Engineer: The target is a bacterial Zn-ribbon domain-containing OB-fold protein: MNNAHALAGDPYVAAFPENLPFWEAAARGRLLLPRCADCGQAHWHPRAHCPYCRSEAVRWEEASGRGTIHACTVIRRPDSHCVLAYVQVEEGPLMMTNIIDAAPEDLHIGMAVRCDFRATAEGRHAPVFRPA

The starting design is an antibody Fv: VH: EVQLQESGPSLVKPSQTLSLTCSVTGDSERSGEWSWIRKFPGNKLEYMGYITDDGNAFYHPSLKSRISITRDTSKNQHYLQLSSVTTEDTATYYCANGGLSYWGEGTLVTVSA VL: DIVLTQSPATLSVTPGDSVSLSCRASQSIEYNLHWYQQKSHESPRLLIKYALFPASGIPSRFSGSGSGTDFTLSINSVETEDFGMYFCQQSYERLKTFGGGTKLEIK

Backbone model:
Amino acid sequence: MNNAHALAGDPYVAAFPENLPFWEAAARGRLLLPRCADCGQAHWHPRAHCPYCRSEAVRWEEASGRGTIHACTVIRRPDSHCVLAYVQVEEGPLMMTNIIDAAPEDLHIGMAVRCDFRATAEGRHAPVFRPA
Amino acid sequence: EVQLQESGPSLVKPSQTLSLTCSVTGDSERSGEWSWIRKFPGNKLEYMGYITDDGNAFYHPSLKSRISITRDTSKNQHYLQLSSVTTEDTATYYCANGGLSYWGEGTLVTVSA
Amino acid sequence: DIVLTQSPATLSVTPGDSVSLSCRASQSIEYNLHWYQQKSHESPRLLIKYALFPASGIPSRFSGSGSGTDFTLSINSVETEDFGMYFCQQSYERLKTFGGGTKLEIK
Repeated sequence: MNNAHALAGDPYVAAFPENLPFWEAAARGRLLLPRCADCGQAHWHPRAHCPYCRSEAVRWEEASGRGTIHACTVIRRPDSHCVLAYVQVEEGPLMMTNIIDAAPEDLHIGMAVRCDFRATAEGRHAPVFRPA
Repeated sequence: EVQLQESGPSLVKPSQTLSLTCSVTGDSERSGEWSWIRKFPGNKLEYMGYITDDGNAFYHPSLKSRISITRDTSKNQHYLQLSSVTTEDTATYYCANGGLSYWGEGTLVTVSA
Repeated sequence: DIVLTQSPATLSVTPGDSVSLSCRASQSIEYNLHWYQQKSHESPRLLIKYALFPASGIPSRFSGSGSGTDFTLSINSVETEDFGMYFCQQSYERLKTFGGGTKLEIK
């Protein structure tokens, strides 16, 4: 319960308290996606209401963590690089995220990837993706 | 901020249909889901159901054969109809947004011969 | 149906006392538990959302805790305006349900 207490004190989490389960699961390496009980669609970025049918009957569903690269861009710096991508997850949504542990020349549209997590300075765990 | 107001008759005879209107006002912020809740004598609260702006409805299973929730988005109103009422339907009826963070003032409906 | 059981049914206290109200769910509802206050002839007022987060404008003496099946509303140093009914409500399913309430009354 201390993890949930620490997360509740984070102003970013408190601004969207409906997302507490997402951050708690992410800290345990589990990806949750919000799914609407009325229209059946999952969405990303998580919101208290469905962006497609405006229902508030949204509940969390554990996702497989599998997807494919839909689009990506490599940002190069003198001693590093960053891959920004849209990943098409199996559950339907596109997730804007980062690809890690891959050389830029090995990336391609349609490439299979799997979810992992990276700690932020604030103590949240952000989803990232790596080659499957 | 959203404001809600219930309106309709305060007395209904058994076997008739109870009809209530919820009028929604407030700055352009709009919930996409609107709920009805009732409070029985003795302080028991019962969630009756909702309707979304897209017309998706959900009803309490025990009421499903008698309840209809509809809406007119052009008037910012939604409506409750409960058919075949009995004295057990005597309650204060509230409308609320989907997150139940904004409630109307409530209206007491008495079902009596 | 997810049943929410509140205890105690009535809690008699003197202003200045600190109290805890319990809500227990018949199955895990994660953090999908909300607390309301209702005074006579008023509409319910949201106090705590998602088990842990005070609603806007709620005095700091109100706090929530718990997850899963066991939840607590705490009131630090009860004030005279705090007397009334308290309800918990779950939003885990489309069929929202309420607890039976706890009456907070002056001793």

How does it sit?

Analyst: All structures and binding outcomes here are computational predictions, not experimental measurements. Numbering is sequential along each chain; H: and L: mark the heavy and light chains, and unprefixed residues are the target's.

The light chain covers a largely helical patch. L:Y31 touches A4, L20 and E24, L:Y50 lies against P17 and E18, and L:F53 covers A8, V13, A14, P17 and L20. The heavy chain meets polar loops around D38 and C53 to E56. Salt bridges join H:D53 to R54 and L:R94 to D38.

Engineer: What happens with H:E33D, L:Y50K and L:Y92D? H:E33 hydrogen-bonds to the E56 backbone near the like-charged D38, L:Y50 covers P17, and L:Y92 grazes R59.

Analyst: The mutant scores far below the start, and no reliable binding arrangement emerges. Trading two aromatic rings for charges may cost packing, but the substitutions cannot be judged separately.

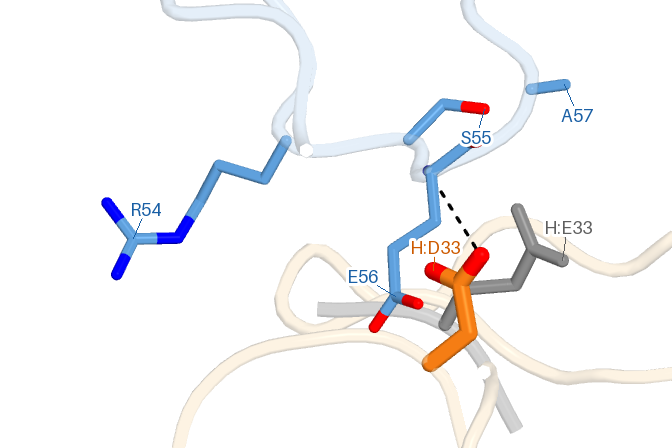
H:E33D near R54, S55, E56 and A57, with the old side chain gray, the new one orange and target residues blue. The close-ups each come from a single predicted structure, whose polar contacts are dashed; some don't hold up in repeat predictions, and the text doesn't count them.

Engineer: And H:G98Y with L:L52V? The glycine brushes E56, and the leucine rests on A8.

Analyst: That is predicted to destabilize the complex. H:Y98 meets E56 and L:V52 keeps A8, but the binder shifts and H:E33 loses its hold on E56. The added ring may crowd that loop.

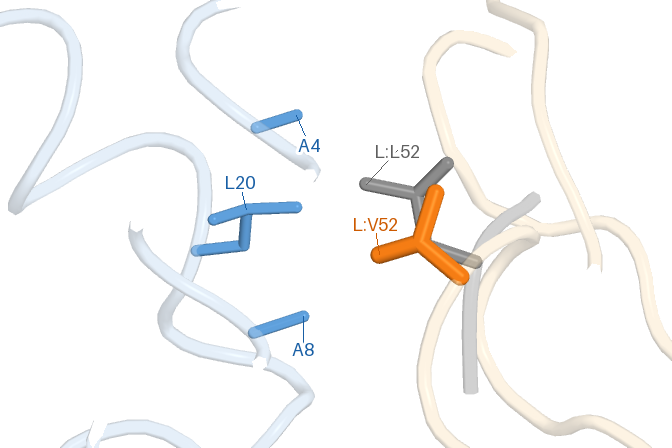
L:L52V with A4, A8 and L20.

Engineer: What about L:Y31M and L:F53L? Both rings lie on the helical patch, and L:Y31 hydrogen-bonds to E24.

Analyst: The calculation strongly disfavors them and cannot place the binder with confidence. Hydrophobic character alone seems insufficient: neither replacement offers a broad, flat face, and methionine lacks the hydroxyl.

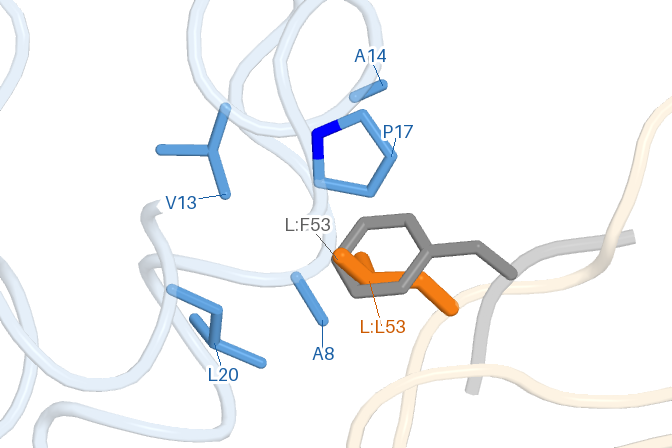
L:F53L among A8, V13, A14, P17 and L20.

Engineer: How do H:S31V, H:G32Y and H:T52S fare? H:S31 and H:G32 skim R54 and E56, while H:T52 contacts S55.

Analyst: They score about level with the start, which remains the best design so far. H:Y32 reaches H49 and R54, and H:E33 picks up S55, but H:V31 and H:S52 hardly engage. Gains and losses may cancel.

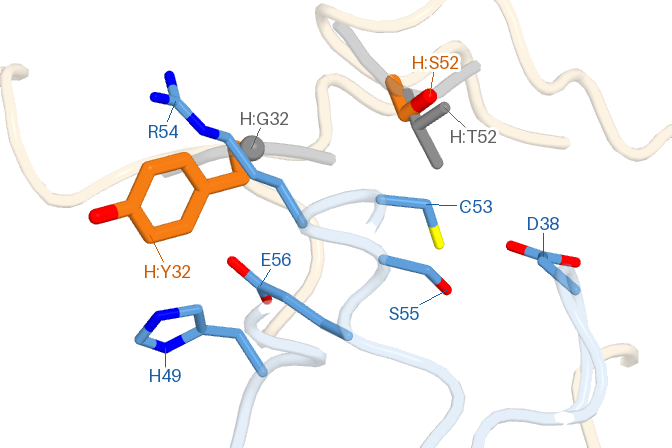
H:G32Y and H:T52S with D38, H49 and C53 to E56.

Engineer: Consider H:G32I, H:D54N and L:N32A. H:G32 skims R54 and E56, H:D54 touches C53, and L:N32 has no lasting contact.

Analyst: This mutant is predicted to stabilize the complex and becomes the best design so far. The binder shifts, with H:I32 against H49, H:N54 grazing C53 and R54, and L:A32 still free. H:E33 moves away from D38 and swaps its E56 backbone hydrogen bond for one to H49. H:N56 bonds to the C53 backbone, while H:Y50 loses its bond to D38. The new seating may suit the loop better, though no substitution earns sole credit.

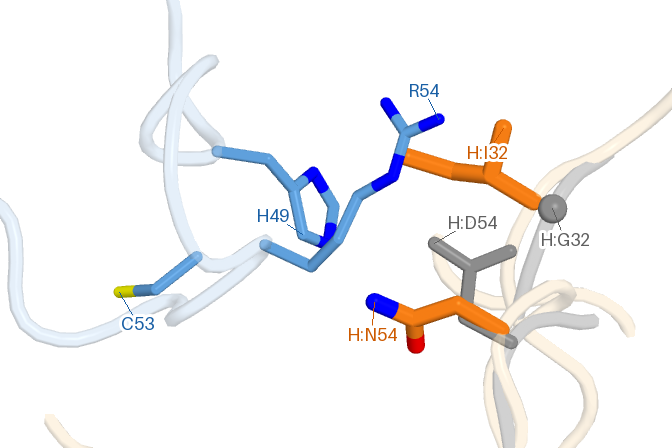
H:D54N and H:G32I near H49, C53 and R54, with the old binder laid onto the new pose.

Engineer: From there, what of H:E33R and L:Y50R? H:E33 now bonds to H49 close to the like-charged E56, and L:Y50 covers P17 and E18.

Analyst: The pair is inferior by the score. H:R33 does form a salt bridge with E56, and L:R50 keeps both neighbors, but the hydrogen bonds to H49 and the C53 backbone disappear. Perhaps an exposed charge pair cannot repay those bonds and the lost ring.

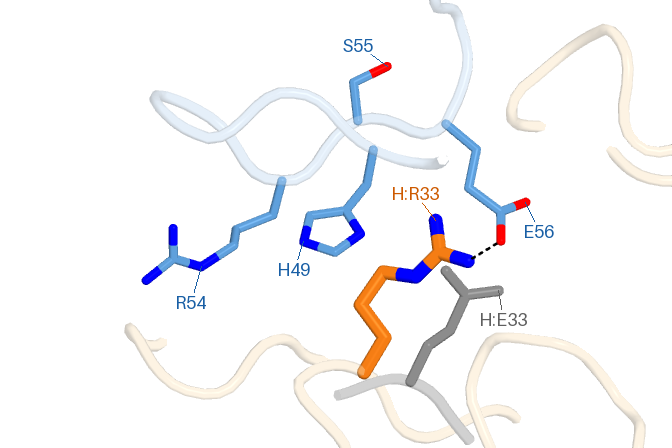
H:E33R beside H49, R54, S55 and E56.

Engineer: And L:Y50S with L:F53Y, at the two rings that share P17?

Analyst: They are computed to be highly unfavorable, leaving the binder's placement uncertain. Serine probably uncovers the proline, while tyrosine brings a hydroxyl into a nonpolar patch.

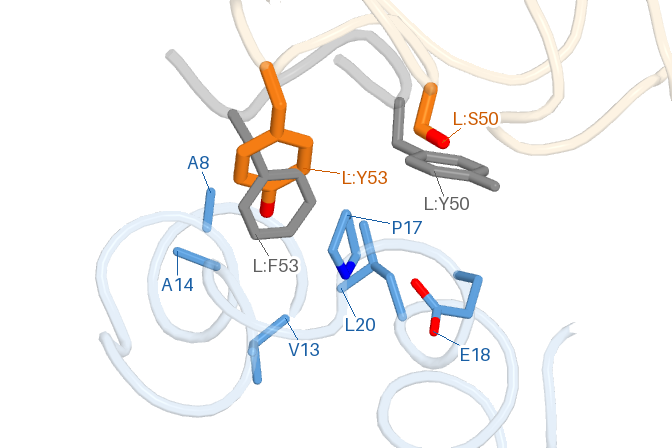
L:F53Y and L:Y50S with A8, V13, A14, P17, E18 and L20.

Engineer: What do H:E33S and H:T52S do? H:E33 sits between H49 and E56, and H:T52 no longer has a steady partner.

Analyst: The calculation favors them, so both enter the best design so far. H:S33 hydrogen-bonds to E56, and H:S52 brushes R54. H:Y50 gains a bond to the E56 backbone, and L:E93 a salt bridge with R59. Replacing a repelling acid with a small hydrogen-bond donor is the likely benefit, though H:T52S may contribute.

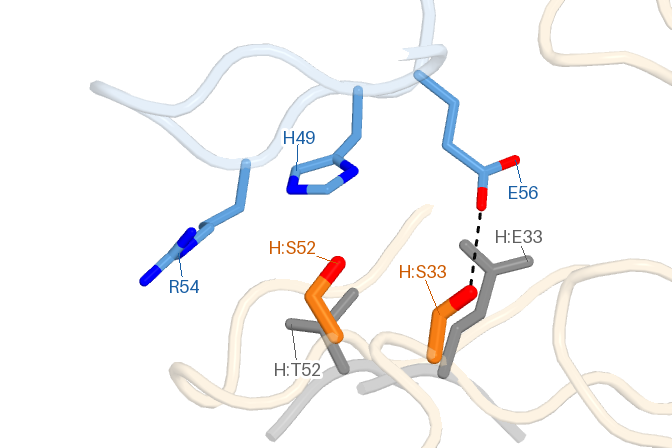
H:E33S and H:T52S near H49, R54 and E56.

Engineer: Take L:Y31S, L:L52Y and L:K96I. L:Y31 spans A4, L20 and E24, L:L52 touches A4, A8 and L20, and L:K96 pairs with E56.

Analyst: These are predicted to destabilize the complex severely. L:S31 still bonds to E24 but loses A4, and L:Y52 adds hydrogen bonds to N2 and the H5 backbone. The binder shifts, L:I96 has no salt bridge, and H:Y50 leaves E56 for D38. The new bonds apparently cannot offset the lost ring and the looser grip on E56.

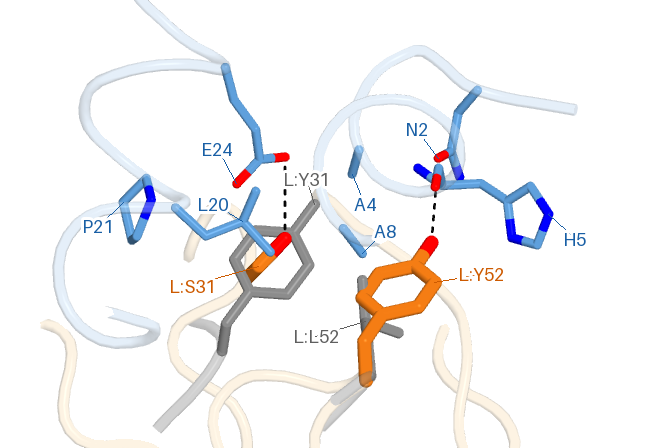
L:L52Y and L:Y31S with N2, A4, H5, A8, L20, P21 and E24.

Engineer: How about H:Y50L, H:N54V and L:F53Y? H:Y50 holds the E56 backbone, H:N54 lies against R54, and L:F53 covers its nonpolar patch.

Analyst: The mutant scores below the best design so far. H:V54 keeps R54, but H:L50 scarcely reaches E56, and L:Y53 loses V13 and L20. The H:S33 bond and L:E93 salt bridge also vanish. Both sides of the interface seem to fit less closely.

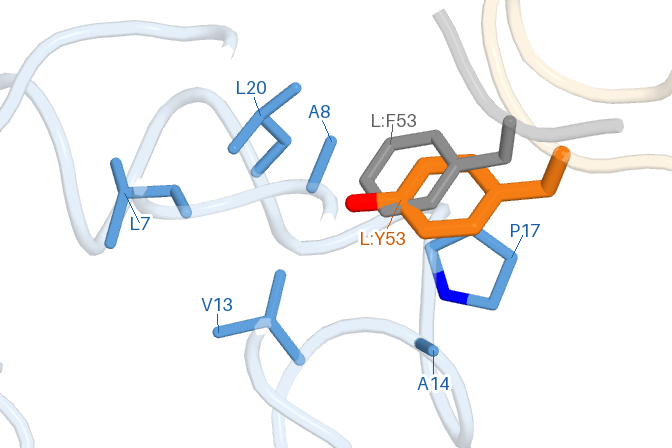
L:F53Y with L7, A8, V13, A14, P17 and L20.

Engineer: And H:S52G with L:L52I? The serine brushes R54, and the leucine meets A4, A8 and L20.

Analyst: That is computed to be unfavorable. L:I52 keeps its neighbors and adds H5, but H:G52 loses touch with the target, and H:Y50 drops its E56 backbone bond. Glycine may leave that heavy-chain loop less supported.

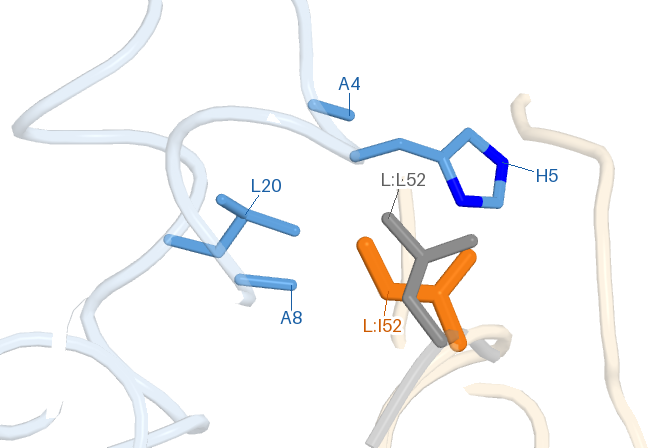
L:L52I against A4, H5, A8 and L20.

Engineer: What about H:G99K, L:A55E and L:E93D? Only L:E93 has a steady contact, its salt bridge with R59.

Analyst: The mutant is superior by the score, and all three carry into the best design so far. H:K99 and L:E55 make no lasting target contact, L:D93 only grazes R59, and H:S52 settles against R54. With a salt bridge lost, the contacts do not explain the gain.

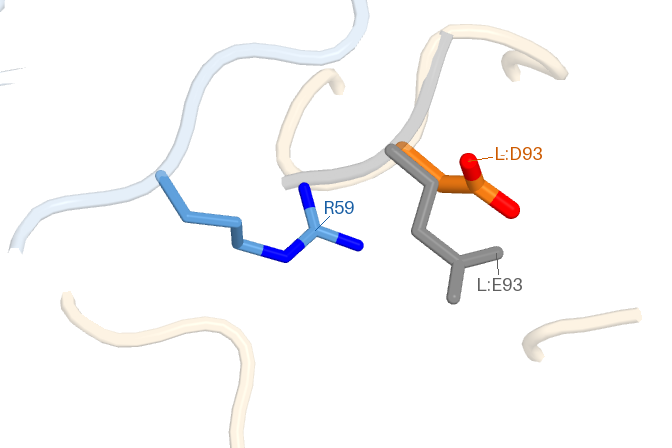
L:E93D beside R59.

Engineer: Consider H:Y50D, L:Y92R and L:D93A. H:Y50 holds E56, L:Y92 lies against R59 and bonds to it through the backbone, and L:D93 grazes R59.

Analyst: They are disfavored by the calculation. H:D50 disengages, and the contacts of H:S52 with R54 and L:R94 with E56 go too. L:R92 keeps the backbone bond but puts a positive charge beside R59, which L:A93 merely skims. Lost packing and repulsion could both matter.

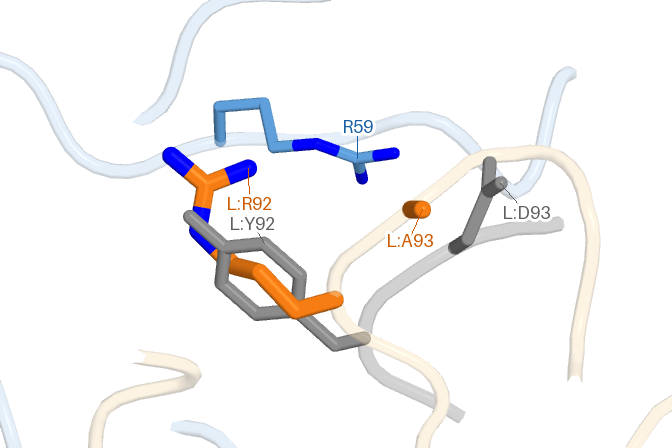
L:Y92R and L:D93A next to R59.

Engineer: How do L:Y31H, L:Y50N and L:R94Y compare? The tyrosines cover the helical patch, while L:R94 pairs with D38 and touches E56 and A57.

Analyst: They score far below the best design so far. L:H31 retains L20 and the E24 bond but loses A4, L:N50 keeps only P17, and L:Y94 only A57. L:Y92 also loses its backbone bond. Thinner coverage and the missing salt bridge probably add up.

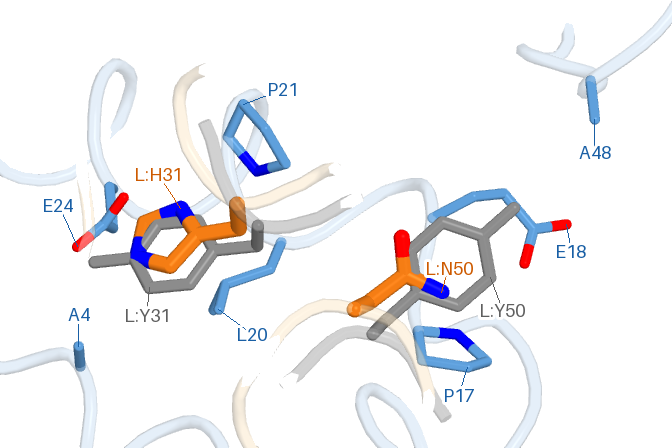
L:Y31H and L:Y50N with A4, P17, E18, L20, P21, E24 and A48.

Engineer: And L:Y31D with L:L52Y? L:Y31 bonds to E24, and L:L52 now rests on A4 and A8.

Analyst: The pair is computed to be very unfavorable, with no dependable docking arrangement. Aspartate would face the like-charged E24, and tyrosine may be too bulky beside the helix.

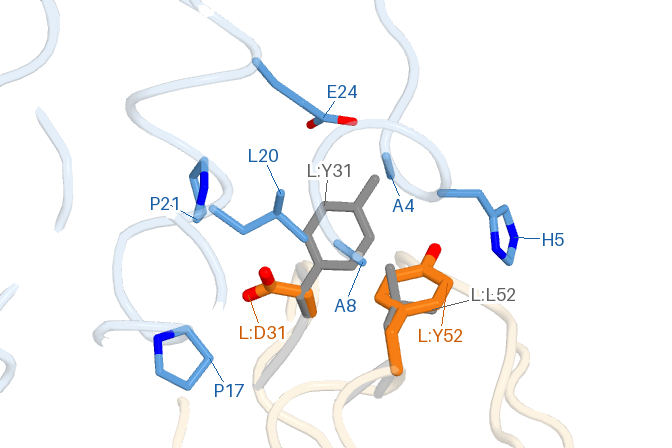
L:Y31D and L:L52Y near A4, H5, A8, P17, L20, P21 and E24, with the mutant laid onto the earlier design's pose.

Engineer: What of H:Y50G and H:D53I? The tyrosine holds E56, and the aspartate forms a salt bridge with R54.

Analyst: They are predicted to destabilize the complex. Neither replacement stays in contact, and H:S52, L:Y92 and L:R94 each lose an interaction. The original residues plausibly steady this loop for their neighbors.

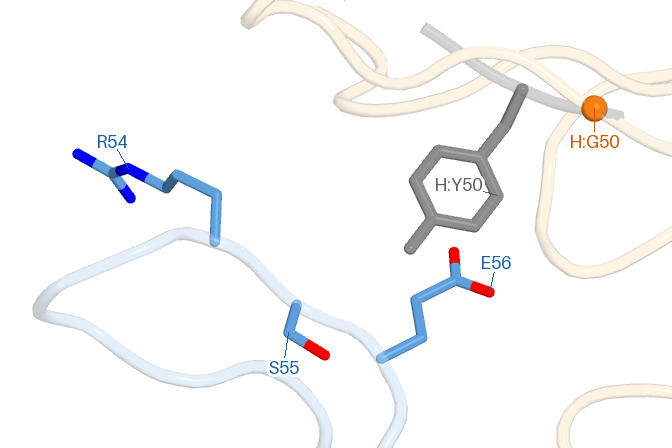
H:Y50G near R54, S55 and E56.

Engineer: And L:Y31I, L:Y92H and L:D93E? L:Y31 spans A4, L20 and E24, L:Y92 holds R59, and L:D93 brushes it.

Analyst: This mutant is markedly inferior by the score. L:I31 touches L20 and P21 but gives up A4 and E24. L:H92 and L:E93 only skim R59, so glutamate does not restore the earlier salt bridge. Weaker contact at both sites is the likely cause.

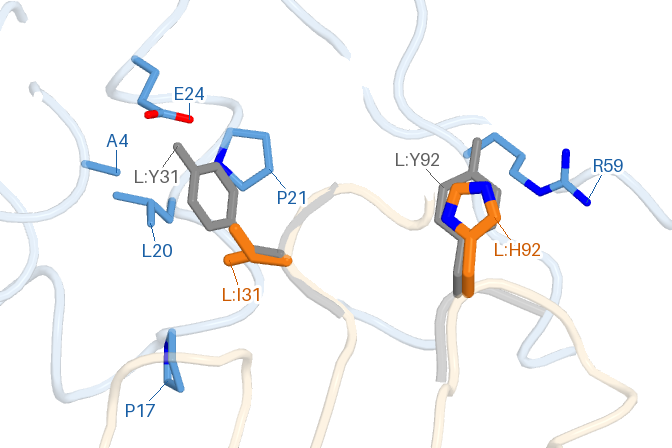
L:Y31I and L:Y92H with A4, P17, L20, P21, E24 and R59.

Engineer: Which design is best overall?

Analyst: The one carrying H:G32I, H:E33S, H:T52S, H:D54N, H:G99K, L:N32A, L:A55E and L:E93D. It scores far above the start, with a confidently predicted interface: VH: EVQLQESGPSLVKPSQTLSLTCSVTGDSERSISWSWIRKFPGNKLEYMGYISDNGNAFYHPSLKSRISITRDTSKNQHYLQLSSVTTEDTATYYCANGKLSYWGEGTLVTVSA VL: DIVLTQSPATLSVTPGDSVSLSCRASQSIEYALHWYQQKSHESPRLLIKYALFPESGIPSRFSGSGSGTDFTLSINSVETEDFGMYFCQQSYDRLKTFGGGTKLEIK

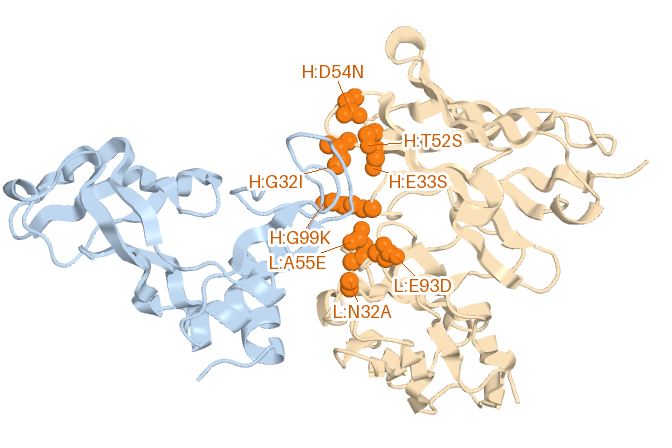
The whole final complex, with the target pale blue, the binder pale orange and side chains that differ from the start as orange spheres.

Engineer: What does this target want from a binder?

Analyst: On the helical patch, the predictions favor aromatic rings: L:Y31 spanning A4 and L20 while bonding to E24, L:Y50 over P17, and L:F53 on the nonpolar surface, with leucine at L:52. Every mutant replacing L:Y31 scores far lower, even when an E24 bond survives.

On the polar side, they favor H:I32 against H49 and complementary partners around E56: a small donor at H:S33, the ring and hydrogen bond of H:Y50, and the positive charge of L:K96. H:D53 pairs with R54, flanked by H:S52 and H:N54, while L:R94 pairs with D38 and L:Y92 holds R59.

Because substitutions always come in groups, each preference is an inference. Still, the predictions argue against replacing those rings, adding a hydroxyl at L:F53, placing like charges beside E24, E56 or R59, and chasing a new salt bridge at the cost of existing packing and hydrogen bonds.